# Changing a nanobody against an mRNA interferase

The target is an mRNA interferase from Streptosporangiaceae.

Target sequence: MLELRRGDIVYVFLHGRVGFERNDDHYVNGRPALVIQNDGGNSRRSQTIVATLTGARAYKNKPTQVLVGKEELGAGGKDSVIDCGDILTIDRRRINECMGVWASLSPSTMRAVDAALQKSLALPRTS

Starting nanobody sequence: DVQLVESGGGLVQPGGSLRLSCAASESIFRNHAMAWYRQGPGEQRELVAVIAVSGLAEYADSVKGRFTISRDNAKNMVYLLMSNLRPEDTAVYYCNRQNRDPWGQGTQVTVSS

Predicted complex (target, then binder):
């Protein structure tokens, strides 16, 4: 079982989702997703919580979206959007272990994710 | 406690080749994509190449076609074969599980005529 940390990028299989109505395009290795569950949960649970990534064209300047530069997403990566409005609890078996833990986001990017999650979930700001 | 050891750097002429090696502890290596980074003088550390657990590799545009990353999962080793080296490849090279502590001391590559 992978050792997951909050801030890790993994590839996840999300087959069987309804309302997405997407073509079978480009899911060979799964969809990139950011681990957002706290590390206590990551170490103990069979499930984790993720926010999905999409290409930068999906950016709509929403406070729930975070732009991530390709430099954080691996060699040959593309600028992407973390959609903090699309968070999922998944079984760890959905994680593509052939890819492994692919990358980890910087602390500054994770602070932006924290702000976007607060907005998405209507949480009070911490000062 | 030694968890990452890079080696194989040196001085080489432009157009030359080097093979870098990285020995990692199992706890760092297992189930992680592994990467090579480099940091030139006064520069930020930049990603050079990444290799998935399965051996699928991706490269920064600046090194595509010249560098080859590989891994030996049985020995917890990662390699970087660098060919057709250029002066701008001069840097300290680090292996890592993509931006996570701990980091090794790195190995110096100097490309100079």
């Amino acid at each position: 079982m992978l050792e997951l940390r909050r801030g890790d990028i993994v590839y996840v299989f999300l087959h069987g989702r309804v309302g997405f109505e997407r073509n079978d395009d480009h899911y060979v290795n799964g969809r990139p997703a950011l681990v957002i569950q706290n590390d206590g949960g990551n170490s103990r649970r069979s499930q984790t919580i993720v926010a999905t990534l999409t290409g930068a064209r999906a950016y709509k300047n929403k406070p729930t979206q975070v732009l991530v530069g390709k430099e954080e997403l691996g060699a040959g990566g593309k600028d992407s959007v973390i959609d903090c409005g699309d968070i999922l609890t998944i079984d760890r078996r959905r994680i593509n272990e052939c890819m492994g833990v692919w990358a980890s986001l910087s602390p500054s990017t994770m602070r932006a994710v924290d702000a976007a999650l607060q907005k998405s979930l209507a949480l009070p700001r911490t000062s | 406690d030694v968890q990452l050891v890079e080696s194989g750097g040196g001085l080489v002429q432009p157009g030359g080749s080097l093979r870098l090696s990285c020995a990692a502890s199992e706890s760092i290596f297992r189930n992680h994509a592994m990467a090579w980074y480099r940091q030139g003088p006064g520069e930020q550390r930049e990603l050079v190449a990444v290799i998935a657990v399965s051996g699928l590799a991706e490269y920064a545009d600046s090194v595509k076609g010249r560098f080859t990353i590989s891994r030996d999962n049985a020995k917890n080793m990662v390699y970087l074969l660098m060919s057709n080296l250029r002066p701008e490849d001069t840097a300290v090279y680090y292996c890592n599980r993509q931006n996570r502590d701990p980091w090794g001391q790195g190995t110096q590559v100097t490309v100079s005529s």

All structures and binding effects here are computed by a model, not measured.

## Leucine 56 to histidine

The binder's Leu56 (numbering each chain sequentially) sits in CDR2 and grazes target Asn29. What does histidine do here?

Predicted affinity is about the same, so the starting sequence remains the working design. His56 rests against target Met99 and Trp102, but added contact need not bring a gain.

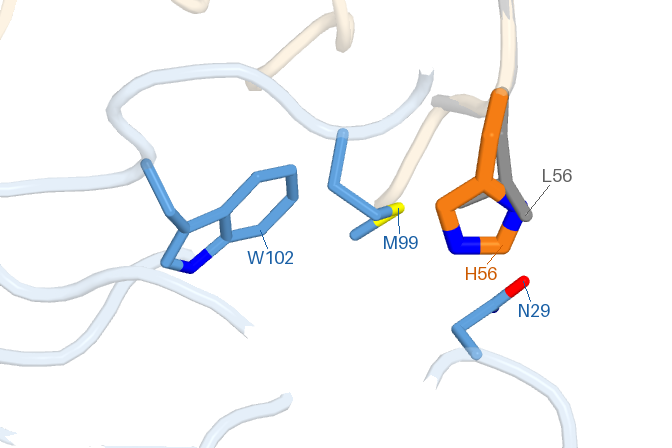
Leucine 56 (gray) to histidine (orange), with target Asn29, Met99 and Trp102 (blue). Only one of the repeated predictions is pictured each time, with dashes for its possible hydrogen bonds; the text goes by what most predictions agree on, which may be fewer bonds.

## Alanine 52 to isoleucine

In CDR2, Ala52 lies against target Met99 and Trp102. How does isoleucine fare?

Predicted affinity falls sharply, and the binder cannot be placed reliably. The branched side chain probably needs more room than these neighbors leave.

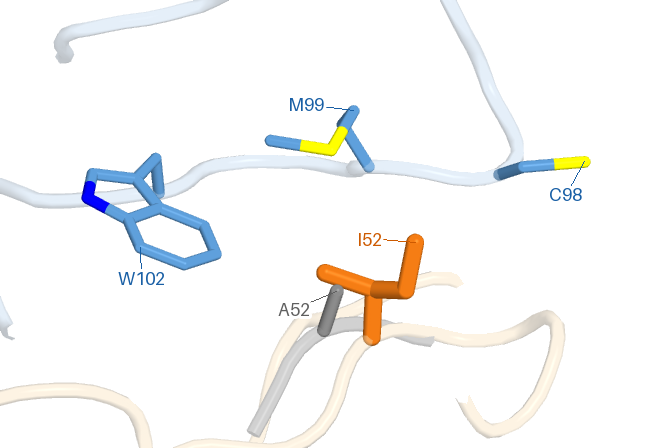
Alanine 52 to isoleucine, with target Cys98, Met99 and Trp102.

## Alanine 33 to methionine

Ala33 of CDR1 touches target Trp102 and shares a backbone hydrogen bond with target Val101. What if it becomes methionine?

Predicted affinity is far lower, with no dependable binding geometry. A longer side chain may force the paired backbones apart.

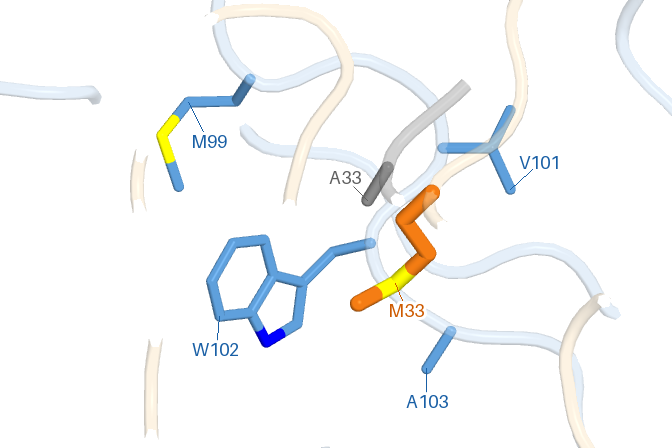
Alanine 33 to methionine, with target Val101 and Trp102.

## Serine 54 to methionine

Ser54 in CDR2 touches target Cys98, and their backbones hydrogen-bond. What follows from methionine here?

Predicted affinity rises, and this variant becomes the working design. Met54 keeps the same contacts, so they do not explain the gain, though its nonpolar side chain may suit the cysteine better.

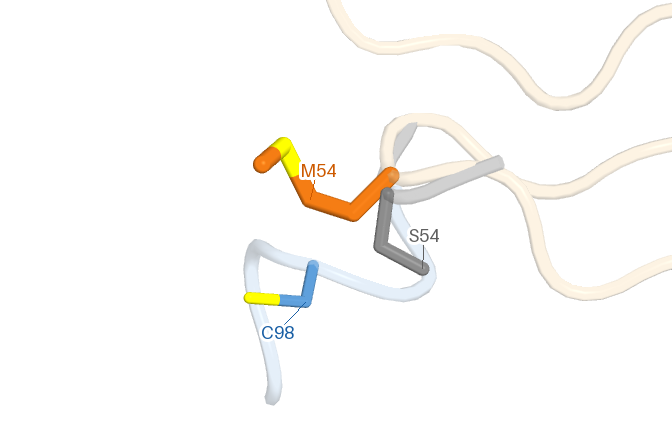
Serine 54 to methionine, with target Cys98.

## Alanine 33 to tryptophan, glutamate 58 to leucine

Binder Ala33 adjoins target Val101 and Trp102. Glu58 in CDR2 touches target Ala75 and Trp102 and hydrogen-bonds to the target's Gly76 backbone. What happens when both change?

Predicted affinity falls steeply, and no convincing complex emerges. Crowding at 33 or a lost hydrogen bond at 58 could each contribute.

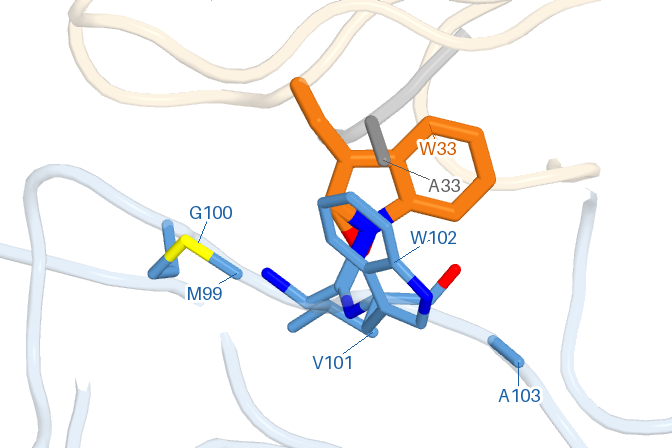
Alanine 33 to tryptophan, with target Val101 and Trp102.

## Alanine 33 to arginine

How does flexible, charged arginine compare with binder Ala33 beside target Val101 and Trp102?

Predicted affinity is much lower, and the binder's placement is uncertain. Both bulk and charge are probably hard to bury here.

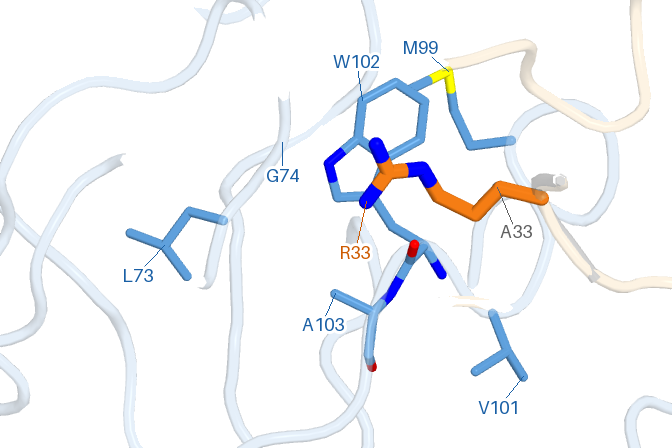
Alanine 33 to arginine, overlaid on the working design's pose, with target Val101 and Trp102.

## Valine 50 to lysine, valine 53 to glycine

In CDR2, Val50 meets target Ala75 and Trp102, while Val53 touches target Met99 and bonds backbone to backbone with target Cys98. What does replacing both do?

Predicted affinity falls a long way, leaving no trustworthy arrangement. Lysine may bury a charge, and glycine may loosen the loop, but their effects cannot be separated.

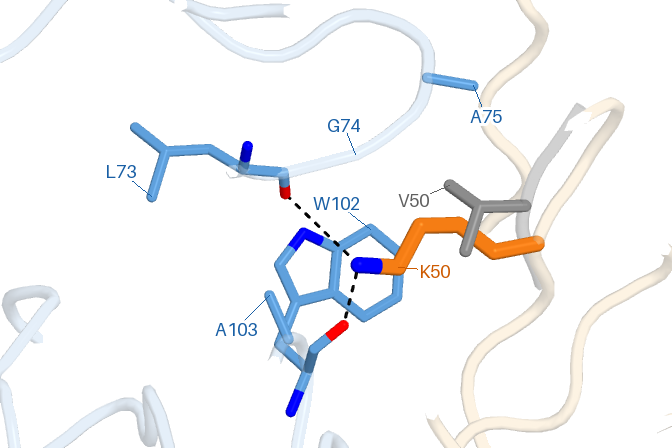
Valine 50 to lysine, with target Gly74, Ala75 and Trp102.

## Methionine 54 to asparagine

Binder Met54 rests on target Cys98, their backbones hydrogen-bonded. How does asparagine compare?

Predicted affinity is lower. Asn54 keeps both contacts, but binder Val53 loses its backbone bond to that cysteine, suggesting that the polar replacement subtly alters how the loop sits.

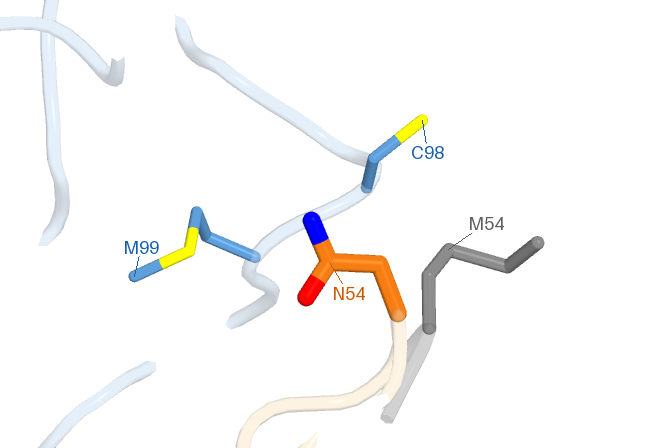
Methionine 54 to asparagine, with target Cys98 and Met99.

## Glutamine 98 to isoleucine

Gln98 in CDR3 touches target Ala103 and hydrogen-bonds to the target's Trp102 backbone. What is the effect of isoleucine?

Predicted affinity falls sharply, and the model finds no reliable fit. Isoleucine's side chain cannot hydrogen-bond, but its shape could equally be responsible; the cause is unresolved.

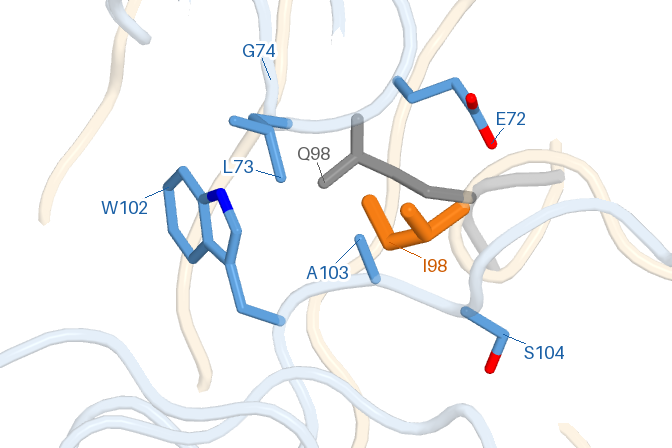
Glutamine 98 to isoleucine, overlaid on the working design's pose, with target Trp102 and Ala103.

## Glutamate 58 to aspartate

Binder Glu58 reaches target Ala75, Trp102 and the Gly76 backbone. What does the same charge on a shorter side chain do?

Predicted affinity falls. Asp58 only brushes target Ala75 and Gly76, although binder Leu56 gains contact with target Met99. The hydrogen bond and tryptophan contact apparently need glutamate's reach.

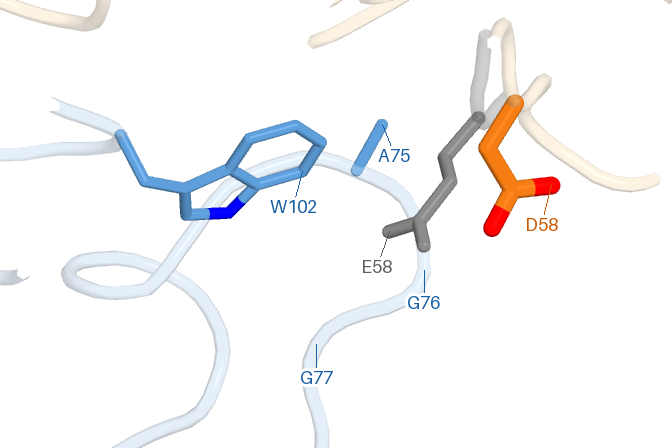
Glutamate 58 to aspartate, with target Ala75, Gly76 and Trp102.

## Alanine 33 to glycine

Binder Ala33 pairs with target Val101 and touches target Trp102. What if its methyl group goes?

Predicted affinity is far lower, with no well-defined complex. Since larger residues also fare badly, alanine probably balances a tight fit with some packing and backbone restraint.

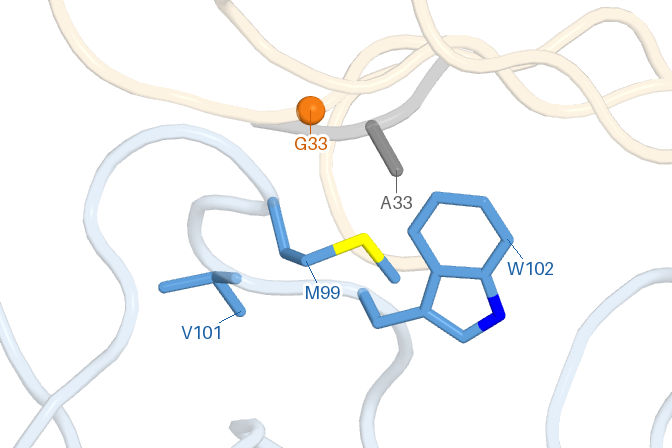
Alanine 33 to glycine, with target Met99, Val101 and Trp102.

## Alanine 52 to serine, methionine 54 to asparagine

Binder Ala52 contacts target Met99 and Trp102, and binder Met54 contacts target Cys98. How do two polar replacements fare?

Predicted affinity is lower, though both positions keep their contacts. Asn54 alone already lowers it, so serine's effect is unclear.

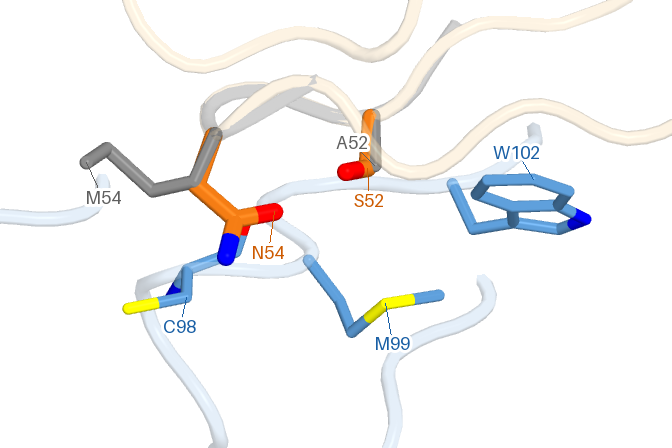
Alanine 52 to serine and methionine 54 to asparagine, with target Cys98, Met99 and Trp102.

## Asparagine 99 to glycine

Asn99 in CDR3 makes no lasting contact with the target. What happens with glycine?

Predicted affinity rises, and Gly99 joins Met54 in the working design. Glycine only skims target Ser104, but binder Gln98 gains a backbone hydrogen bond with that residue. Removing asparagine may let the loop settle against the target strand.

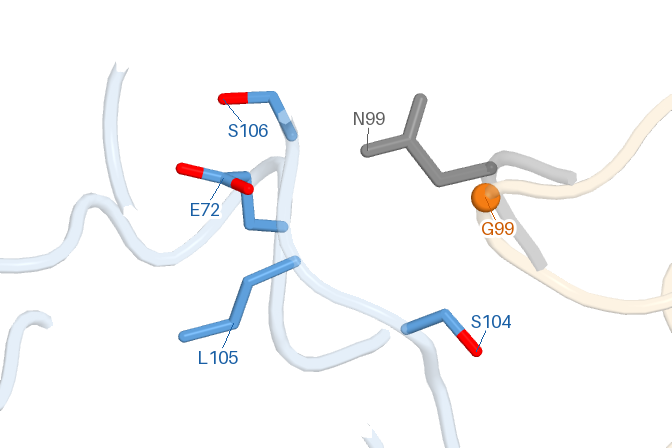
Asparagine 99 to glycine, with target Glu72, Ser104 and Ser106.

## Glutamine 98 to valine, glycine 99 to threonine

Binder Gln98 now touches target Ala103 and hydrogen-bonds to the backbones of target Gly74, Trp102 and Ser104. Binder Gly99 grazes that serine. What comes of changing both?

Predicted affinity is higher, and the working design takes both changes. Val98 keeps only the Ala103 contact and Ser104 bond, while Thr99 lightly touches target Glu71, Glu72, Ser104 and Ser106. Binder Arg100 no longer sits near the like-charged target Arg5. Reduced repulsion may help, as may two side chains that favor an extended backbone, but neither change can be credited alone.

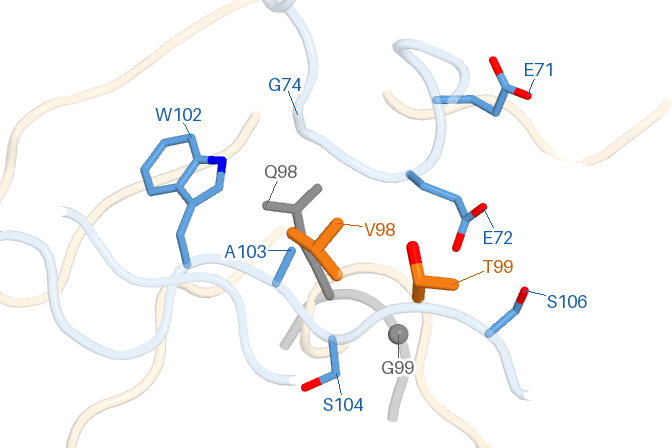
Glutamine 98 to valine and glycine 99 to threonine, with target Glu72, Ala103 and Ser104.

## Arginine 100 to tyrosine

Arg100 in CDR3 forms a salt bridge with target Asp8, and touches and hydrogen-bonds to target Ser104. How does tyrosine compare?

Predicted affinity is essentially unchanged, and Arg100 stays. Tyr100 has no persistent target contact, so contacts do not explain the result. Perhaps arginine's interactions barely repay the cost of shedding water.

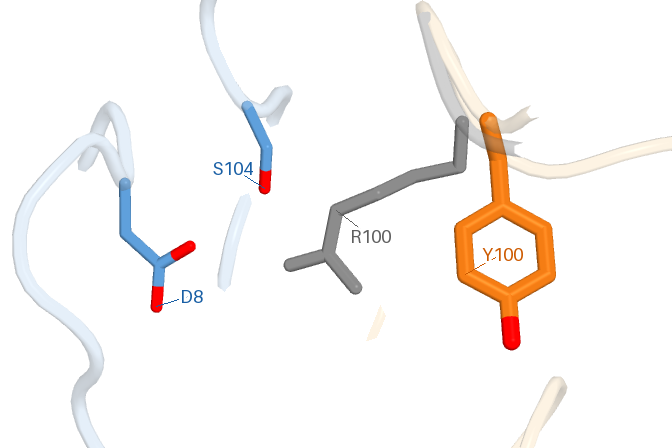
Arginine 100 to tyrosine, with target Asp8 and Ser104.

## Histidine 32 to isoleucine, valine 98 to asparagine

His32 in CDR1 touches target Val101, while binder Val98 engages target Ala103 and Ser104. What does this pair of changes do?

Predicted affinity falls, and the binder shifts. Ile32 spans target Val101 through Ser104, but Asn98 merely grazes target Glu71 and Gly74. Binder Arg30 gains a salt bridge with target Asp8 while meeting the like-charged target Arg5. Binder Asn31 loses target Leu2 and Val101, and framework Leu47 loses target Gly74. The losses seem to outweigh the gains, and either change could be responsible.

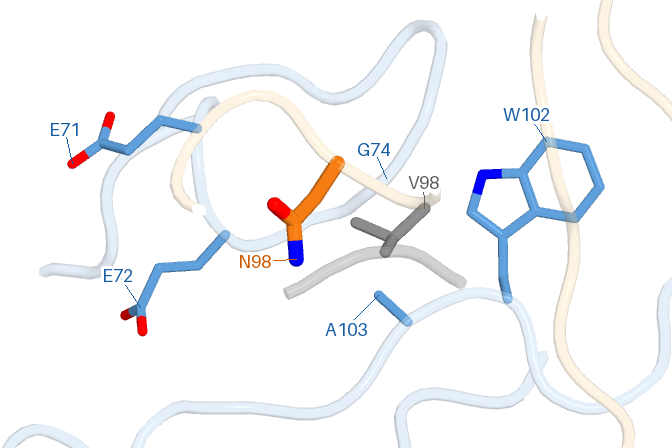
Valine 98 to asparagine, with target Glu71, Gly74 and Ala103.

## Threonine 99 to histidine

Binder Thr99 brushes target Glu71, Glu72, Ser104 and Ser106. What does histidine do here?

Predicted affinity is lower. His99 settles against target Glu72, while binder Val98 loses its backbone bond with target Ser104. The ring may draw the loop off that strand.

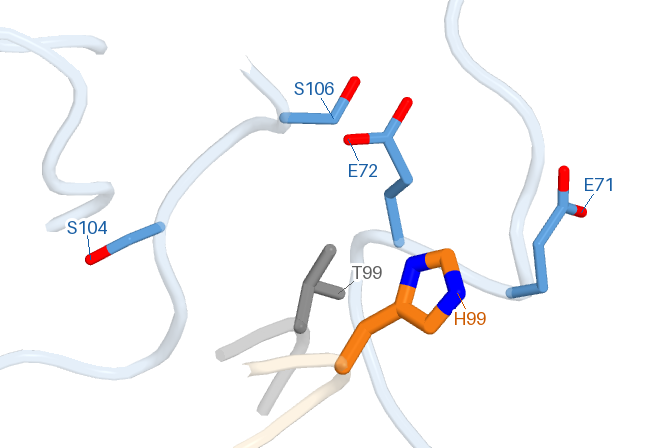
Threonine 99 to histidine, with target Glu71, Glu72, Ser104 and Ser106.

## Valine 98 to serine

Binder Val98 lies on target Ala103 and pairs with the target's Ser104 backbone. How does serine fare?

Predicted affinity falls greatly. Ser98 loses both interactions and only skims Ser104, suggesting that valine's packing helps align the backbone.

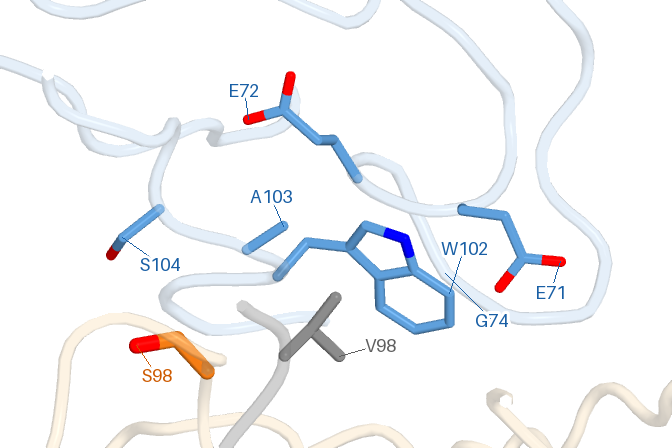
Valine 98 to serine, with target Ala103 and Ser104.

## What this target wants from a binder

The best design combines serine 54 to methionine, glutamine 98 to valine and asparagine 99 to threonine. Its predicted affinity is far higher than the starting nanobody's, and its interface is modelled with confidence.

Final sequence: DVQLVESGGGLVQPGGSLRLSCAASESIFRNHAMAWYRQGPGEQRELVAVIAVMGLAEYADSVKGRFTISRDNAKNMVYLLMSNLRPEDTAVYYCNRVTRDPWGQGTQVTVSS

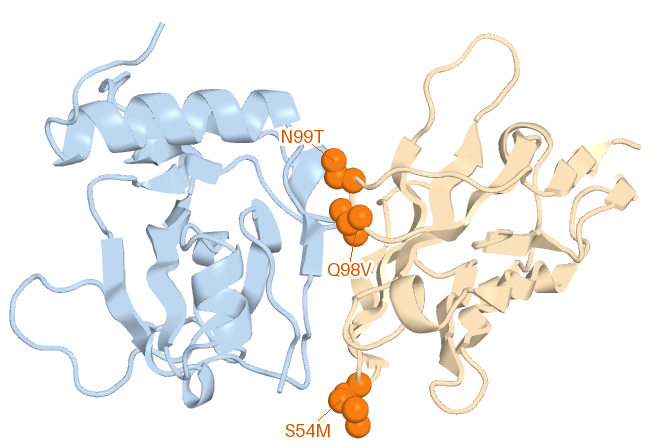
The final complex, with the target pale blue, the binder pale orange and side chains that differ from the start as orange spheres.

The predictions favor backbone hydrogen bonds along one target segment: binder positions 31 and 33 pair with target Val101, 53 and 54 with target Cys98, and 98 with target Ser104. Around target Trp102, they favor keeping the binder's small alanines at 33 and 52, nonpolar valine at 50 and long glutamate at 58. Methionine is preferred at binder position 54, and valine with threonine at 98 and 99. The salt bridge from binder Arg100 appears dispensable.

In the binder, the predictions argue against bulk or glycine at 33, isoleucine at 52, asparagine at 54, a shorter acid at 58 and histidine at 99. At 98 they disfavor serine, and also isoleucine, at least beside Asn99. Throughout, they favor preserving the backbone pairing over adding side-chain contacts.